# Fitting a minibinder to the DnaA C-terminal region

The surface this binder covers is mostly helical, a stretch of leucine, isoleucine and valine side chains interspersed with charged ones. It belongs to a chromosomal replication initiator DnaA C-terminal domain-containing protein from Oceanospirillales. All structures and outcomes here are computed predictions, and none comes from an assay.

Target sequence: MPHDAAFFIAQKIRSNVRELEGALKKVIADSHFMGKTITQDFIRESLKDLLALQDKQVGVDNIQRTVAEYYKIKVSDLLSKRRSRSVARPRQVAMALAKELTNHSLPEIGDAFGGRDHTTVLHACRKVKSLQEESADIREDYKNLLRLLTS

Starting binder, 93 residues: SQLELNKALFQIVKMIKQFVLSGNITLEEFKRKMKLLEEVVRLSGAEEMLEEIEKMKAKEKELEEKYGPEEFMRRYVSELAERFSEVVDEQAQ

Predicted structure:
């Protein structure tokens, strides 16, 4: 990565680090001001703007597009019921990345991948973890995809 | 709801994990954010999340002594994220 681009990316990430600290401090201060008996709704609303910024960085749609491009398949292949290894393996990788990089539950991820059940997503996560131990190719793919999605 | 709160707390841990993996957070900054996160979790009444933080704190010294700062942060936050993920998944089922 060119020096200028790396510098700008590093500065933006450090700004987000400061913003997170400020948001957490604000939540704590507001809780103390209100006497420590605050509802979960209050805490959740106080964090909401920070979470919206995070969701814009990595979403399930972005993961699907990135994985499809990486393996040179269509996004619709990830959502389909096709079981061929050329489609099923990238789909499993995409589901595992979605679980790692988003705050979505297993059922929510399943819905995003063609209405699949949460046990299918759980199996995919476990299979991808196992495959990374057994295959240098899968391990490298996973690391590359993580870097692409979190850069 | 409780699920929405826990998902929000989980997302915070994932954000900190991204800072660690990108090399853009110092150990001092990491520890401050972990203390702030713990306080937010405590004040929110998210008892399952607080329990997972306490389990991580019980092993914090061992991990910090065994690993250098970057590897310590990476291991600590990755395991905490995994633990929070399990809480969210159990509630969503």
């Amino acid at each position: 990565m060119p020096h200028d681009a790396a510098f700008f990316i590093a500065q933006k990430i450090r700004s987000n680090v400061r913003e997170l600290e400020g948001a957490l401090k604000k939540v704590i201060a507001d809780s103390h001001f209100m006497g420590k008996t605050i509802t979960q709704d209050f805490i959740r609303e106080s964090l909401k703007d920070l979470l919206a910024l995070q969701d814009k960085q990595v979403g399930v749609d972005n993961i699907q597009r990135t994985v499809a491009e990486y393996y040179k398949i269509k996004v619709s292949d990830l959502l389909s019921k096709r079981r061929s290894r050329s489609v099923a393996r990238p789909r499993q990788v995409a589901m595992a990345l979605a679980k790692e990089l988003t705050n979505h539950s297993l059922p929510e991820i399943g819905d995003a991948f063609g209405g699949r059940d949460h046990t299918t997503v759980l199996h995919a996560c476990r299979k991808v973890k196992s495959l990374q131990e057994e295959s240098a190719d899968i391990r490298e793919d996973y690391k590359n995809l993580l870097r692409l999605l979190t850069s | 709801s409780q699920l929405e709160l826990n998902k929000a707390l989980f997302q915070i841990v994932k954000m900190i994990k991204q800072f660690v993996l990108s090399g853009n957070i110092t150990l001092e900054e990491f520890k401050r954010k972990m203390k702030l996160l713990e306080e937010v979790v405590r004040l929110s009444g998210a008892e399952e999340m607080l329990e997972e933080i306490e389990k991580m704190k019980a092993k914090e010294k061992e991990l910090e002594e065994k690993y250098g700062p970057e590897e310590f942060m990476r291991r600590y936050v990755s395991e905490l994220a995994e633990r929070f993920s399990e809480v969210v998944d159990e509630q969503a089922q």

Each variant is made from the best design so far, called the baseline, and compared with it. Mutations always refer to the binder, and they carry forward only when a variant scores above the baseline.

## 1. p.Leu36Ile

Q: What does p.Leu36Ile do in binder helix 2?

A: Predicted affinity falls sharply. Leu36 nestles against the target's Glu21, Leu24, Lys25 and Ile28, while the variant cannot be placed reliably. Isoleucine is just as greasy but branches nearer the backbone, so shape probably matters here.

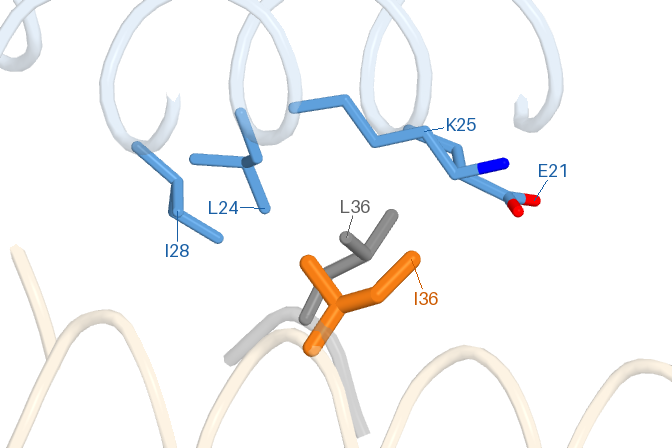
p.Leu36Ile, with the old side chain gray, the new one orange, and target Glu21, Leu24, Lys25 and Ile28 blue. Here and below, any dashes link polar atoms that lie close in one sampled model; only those that persist from model to model count as bonds in the text.

## 2. p.Lys17Ile

Q: How does p.Lys17Ile fare in helix 1?

A: It scores below the baseline. Lys17 forms a salt bridge with target Glu100, which isoleucine only grazes. Losing the charge pair is the likely cost.

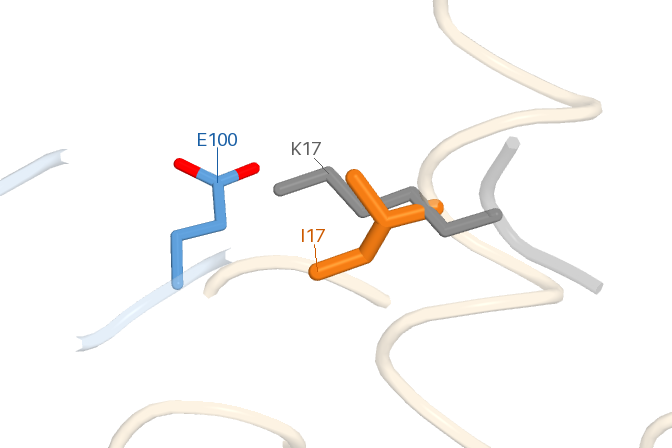
p.Lys17Ile beside target Glu100.

## 3. p.Ser1Glu, p.Ile12Glu, p.Phe19Asn, p.Val40Met

Q: What happens when p.Ser1Glu, p.Ile12Glu, p.Phe19Asn and p.Val40Met come together?

A: They are expected to hurt badly, and no dependable binding arrangement emerges. In the baseline, Ser1 is peripheral, Ile12 and Phe19 cover the patch around target Leu20, and Val40 meets target Val27 and Ile28. Polar groups at 12 and 19 plausibly suit that oily surface poorly, though no mutation is isolated.

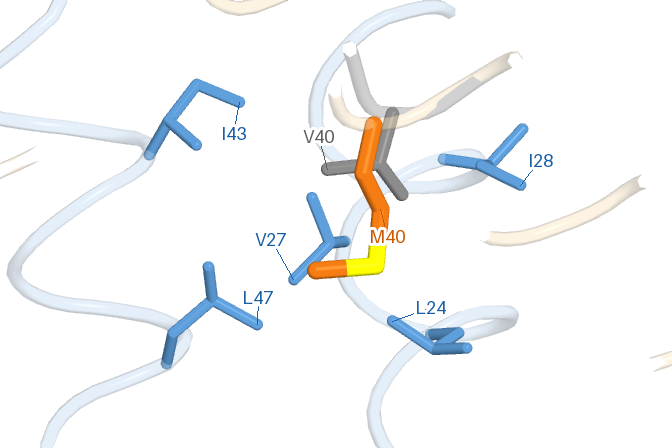
p.Val40Met, laid onto the earlier design's pose, with target Leu24, Val27, Ile28, Ile43 and Leu47.

## 4. p.Met15Asn

Q: What follows from p.Met15Asn in helix 1?

A: The variant scores far below the baseline. Met15 lies against target Leu20, Leu50 and Gln54, and with asparagine the binder's placement becomes uncertain. A short, polar amide probably cannot replace methionine between those leucines.

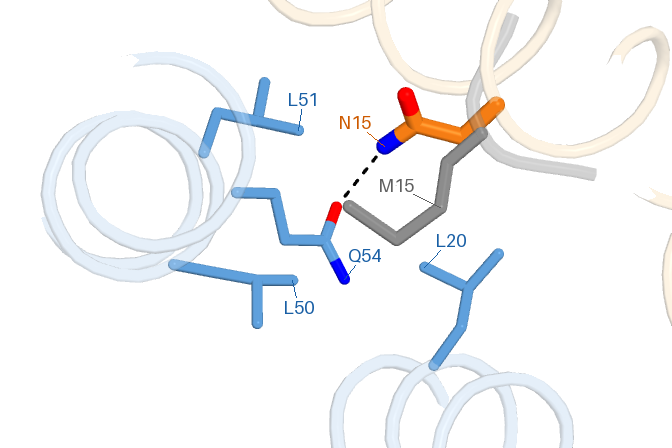
p.Met15Asn among target Leu20, Leu50, Leu51 and Gln54.

## 5. p.Ser1Tyr

Q: What is the effect of p.Ser1Tyr at the binder's N-terminus?

A: Predicted affinity falls. Serine only brushes target Gln40 and Arg44, and tyrosine finds no lasting partner. The contacts do not explain the drop.

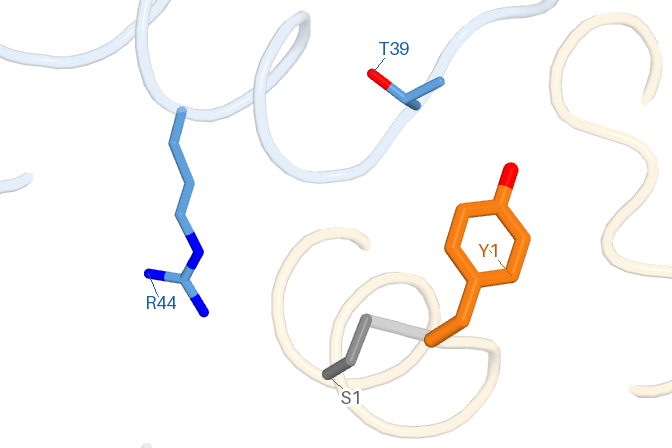
p.Ser1Tyr with target Thr39 and Arg44.

## 6. p.Lys33Leu

Q: How does the design respond to p.Lys33Leu in helix 2?

A: Predicted affinity rises sharply, and this becomes the baseline. Lys33 makes a salt bridge with target Glu21 and a hydrogen bond to the backbone of target Val17. Leucine gives up both to rest against target Leu20 and Glu21, suggesting that the site prefers nonpolar cover to a charge.

Nearby, binder Ile25 and Glu29 settle onto target Val17 and binder Val40 reaches target Ile38, while binder Ile16 leaves target Leu20.

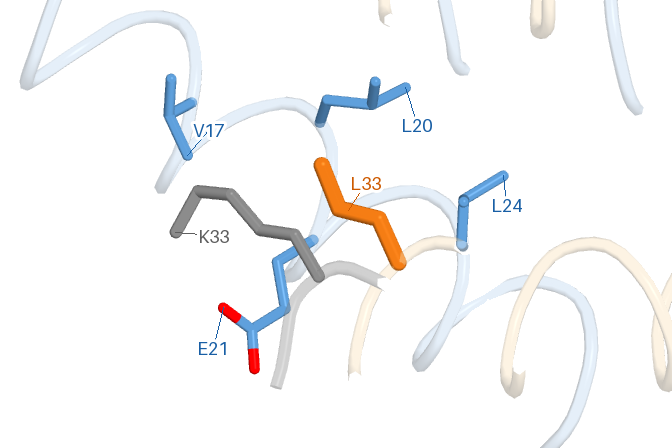
p.Lys33Leu with target Val17, Leu20, Glu21 and Leu24.

## 7. p.Glu4Asp, p.Leu9Lys, p.Glu29Arg, p.Leu33Phe

Q: What comes of combining p.Glu4Asp, p.Leu9Lys, p.Glu29Arg and p.Leu33Phe?

A: The set scores far below the baseline. In helix 1, the shorter Asp4 loses the salt bridge to target Arg44, and Lys9 abandons leucine's contact with target Ile43. In helix 2, position 29 switches its salt bridge from target Arg14 to Glu21, and Phe33 spreads onto target Val17 and Leu24. Either the helix 1 losses or crowding by the ring could be responsible.

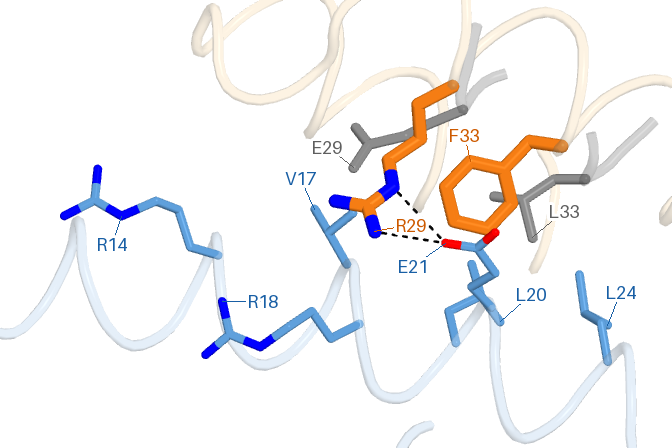
p.Leu33Phe and p.Glu29Arg with target Arg14, Val17, Leu20, Glu21 and Leu24.

## 8. p.Ala8Gly

Q: Where does p.Ala8Gly in helix 1 leave the design?

A: It is expected to hurt. Alanine's methyl group tucks against target Ile43 and Arg44, whereas glycine hardly reaches Ile43. Glycine may also loosen the helix.

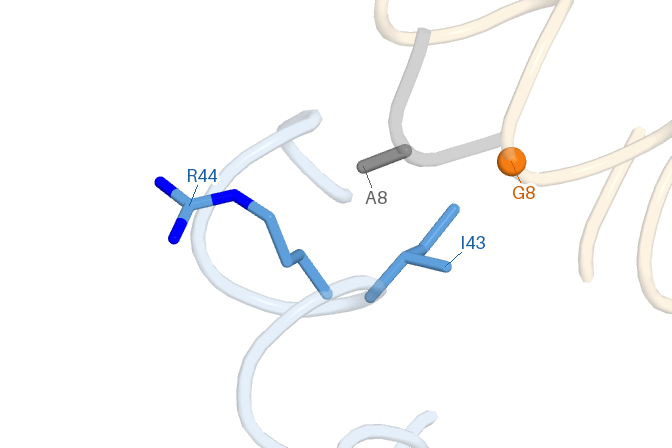
p.Ala8Gly beside target Ile43 and Arg44.

## 9. p.Ala8Val, p.Met15Leu, p.Lys35Asp, p.Asp89Glu

Q: How do p.Ala8Val, p.Met15Leu, p.Lys35Asp and p.Asp89Glu fare together?

A: They score about level with the baseline, which stays. Val8 adds target Gln40 to alanine's contacts, and Leu15 keeps target Leu20 and Leu50 but drops Leu51. Both remain hydrophobic, which may be why they are tolerated. Position 35 has no stable partner either way, and Asp89 has only a glancing contact with target Ser105 to lose in this baseline.

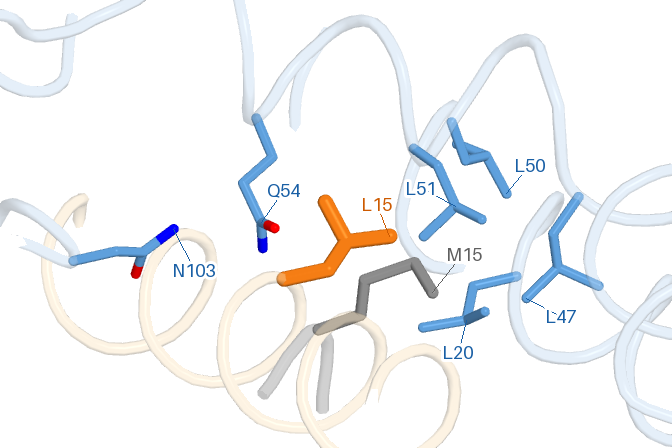
p.Met15Leu with target Leu20, Leu47, Leu50 and Leu51.

## 10. p.Lys17Gln, p.Gln18Phe, p.Leu43Gly, p.Ala81Ser

Q: What do p.Lys17Gln, p.Gln18Phe, p.Leu43Gly and p.Ala81Ser do as a group?

A: They are expected to help greatly, and all four enter the baseline. Where Gln18 skims target Gln54 and Leu101, Phe18 lays its ring against target Gln57, Val58 and Thr150. Gly43 sheds leucine's packing around target Ile28 but keeps the main-chain hydrogen bond with target Ile38.

Lys17 has no steady partner by this stage, Gln17 just grazes target Glu100, and position 81 stays out of the interface. The new aromatic contact is an appealing explanation, but no variant tests it alone.

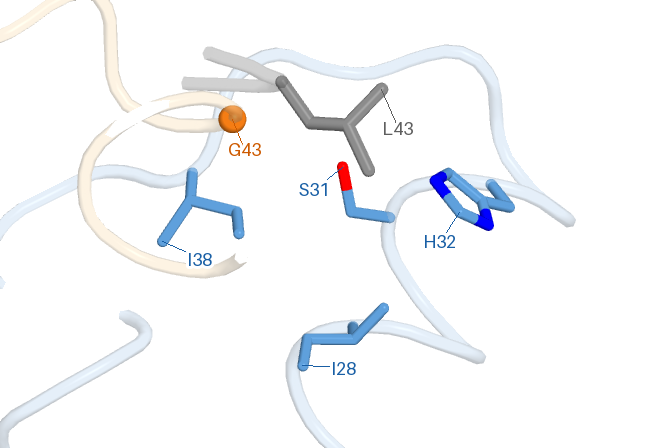
p.Leu43Gly with target Ile28, Ser31, His32 and Ile38.

## 11. p.Asn24Gln

Q: What does p.Asn24Gln do in the loop after helix 1?

A: Predicted affinity is essentially unchanged, so Asn24 stays. Both amides lean on target Ile13, and an added backbone hydrogen bond with target Arg14 brings no evident benefit.

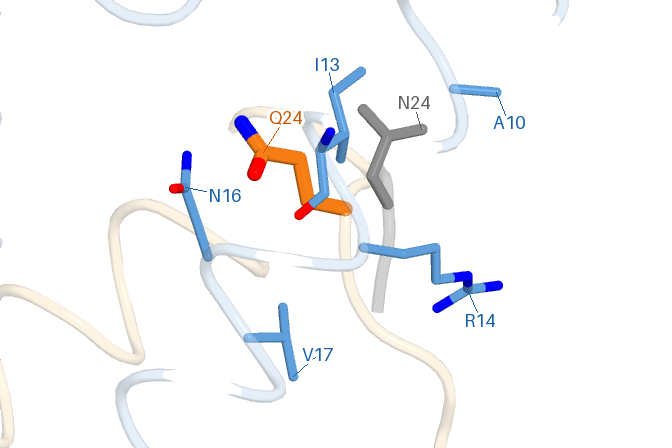
p.Asn24Gln with target Ala10, Ile13, Arg14, Asn16 and Val17.

## 12. p.Leu5Thr

Q: What is the result of p.Leu5Thr, early in helix 1?

A: Predicted affinity falls steeply. Leucine's packing against target Gln40 gives way to a hydrogen bond with that residue's backbone, and binder Glu4 loses its salt bridge to target Arg44. Threonine, smaller and less comfortable in helices, may unsettle this end of the binder.

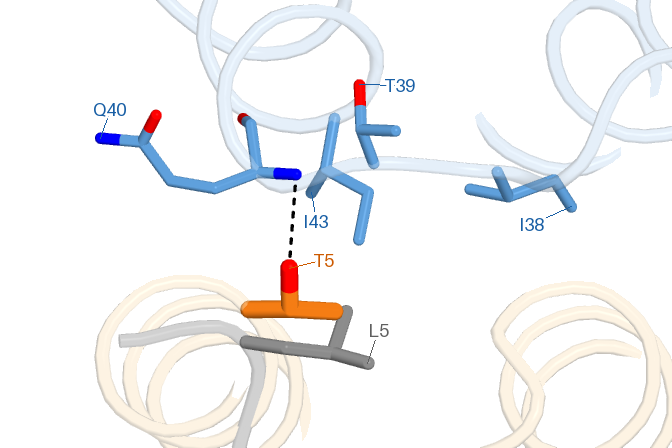
p.Leu5Thr with target Ile38, Thr39, Gln40 and Ile43.

## 13. p.Gln11Arg, p.Phe18Trp, p.Phe19Leu, p.Ser22Thr

Q: What happens with p.Gln11Arg, p.Phe18Trp, p.Phe19Leu and p.Ser22Thr, all in helix 1?

A: The variant scores about the same, and the baseline stands. Arg11 trades target Asn103 for bonds with Leu51, Gln54 and Asp55, but sits near the target's positive Arg44. Trp18 adds target Leu101, and Thr22 settles on target Thr150. Leu19 keeps target Val17 while losing Ile13, Asn16 and Leu20. Gains and losses may cancel.

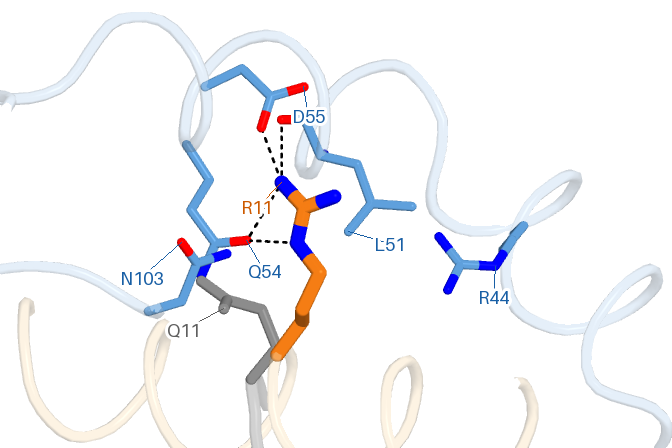
p.Gln11Arg with target Arg44, Leu51, Gln54, Asp55 and Asn103.

## 14. p.Asp89Asn

Q: How does p.Asp89Asn fare in helix 4?

A: It is expected to hurt severely. In the current baseline, Asp89 forms a salt bridge with target Lys99 and touches target Leu106, hydrogen bonding to its backbone. Asparagine holds none of these despite its similar size, which points to the negative charge. Binder Lys7 also loses its links to target Asn103 and Glu108.

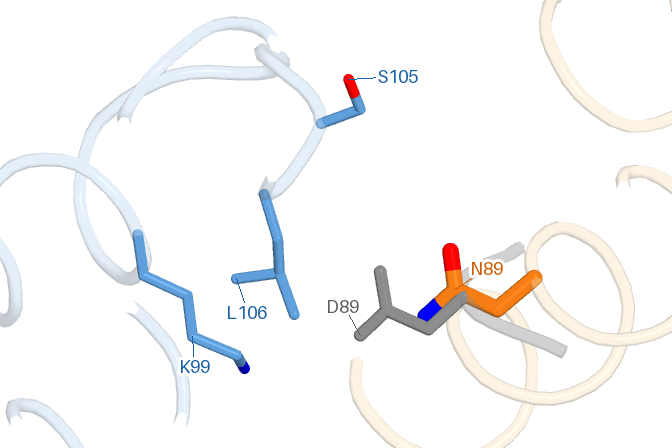
p.Asp89Asn with target Lys99, Ser105 and Leu106.

## 15. p.Gln11Asn, p.Phe19Leu, p.Arg32Ile, p.Val40Leu

Q: What is the joint effect of p.Gln11Asn, p.Phe19Leu, p.Arg32Ile and p.Val40Leu?

A: This variant scores far below the baseline. Asn11 retains target Leu51 and Asn103, while Leu19 again keeps only target Val17. Ile32 cannot form arginine's salt bridge with target Glu21, and Leu40 exchanges target Leu24 and Ile28 for Val27. Since p.Phe19Leu also appears in a neutral variant, the helix 2 mutations are plausible causes, though none is isolated.

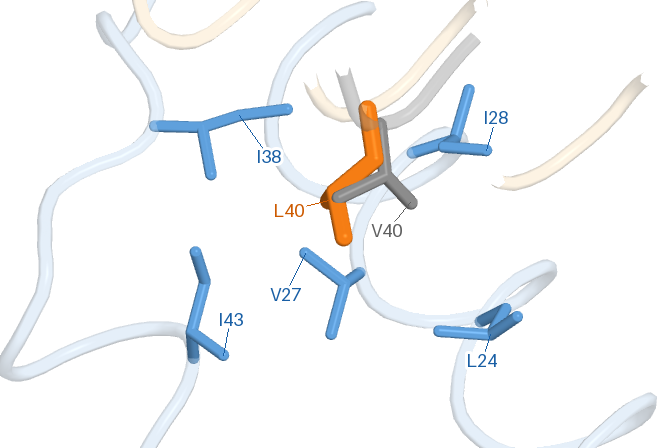
p.Val40Leu with target Leu24, Val27, Ile28, Ile38 and Ile43.

## What this target wants

The best design is variant 10, which scores far above the start and carries p.Lys17Gln, p.Gln18Phe, p.Lys33Leu, p.Leu43Gly and p.Ala81Ser.

Final sequence: SQLELNKALFQIVKMIQFFVLSGNITLEEFKRLMKLLEEVVRGSGAEEMLEEIEKMKAKEKELEEKYGPEEFMRRYVSELSERFSEVVDEQAQ

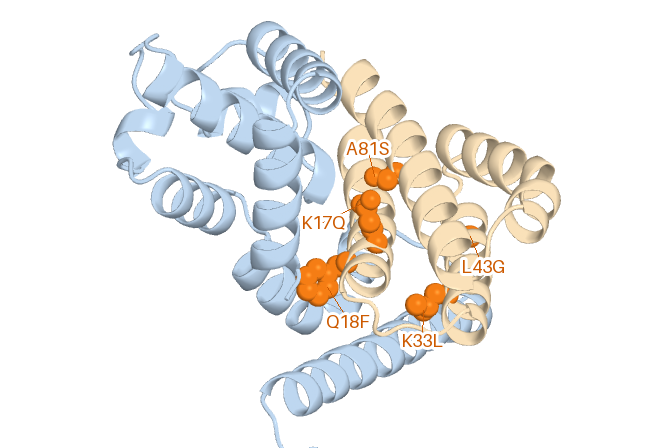
The final complex, with the target pale blue, the binder pale orange, and side chains that differ from the start as orange spheres.

The predictions favor a hydrophobic face on binder helices 1 and 2. Ile12, Met15, Phe19, Leu33, Leu36 and Val40 cover the target surface around Leu20, Leu24, Ile28 and Leu47, with leucine at 33 the clearest single gain. Leu5 and a small nonpolar residue at 8 suit the patch near target Gln40. An aromatic ring at 18 looks useful near target Val58, although that evidence comes from combined mutations.

Around this core, the models favor complementary charges. The best supported is binder Asp89 with target Lys99, while binder Glu4, Lys7 and Arg32 pair with target Arg44, Glu108 and Glu21, respectively.

The predictions argue against short polar side chains at 5 and 15, glycine at 8, isoleucine at 36 and a neutral amide at 89. At these positions, even a replacement that looks modest is expected to cost affinity.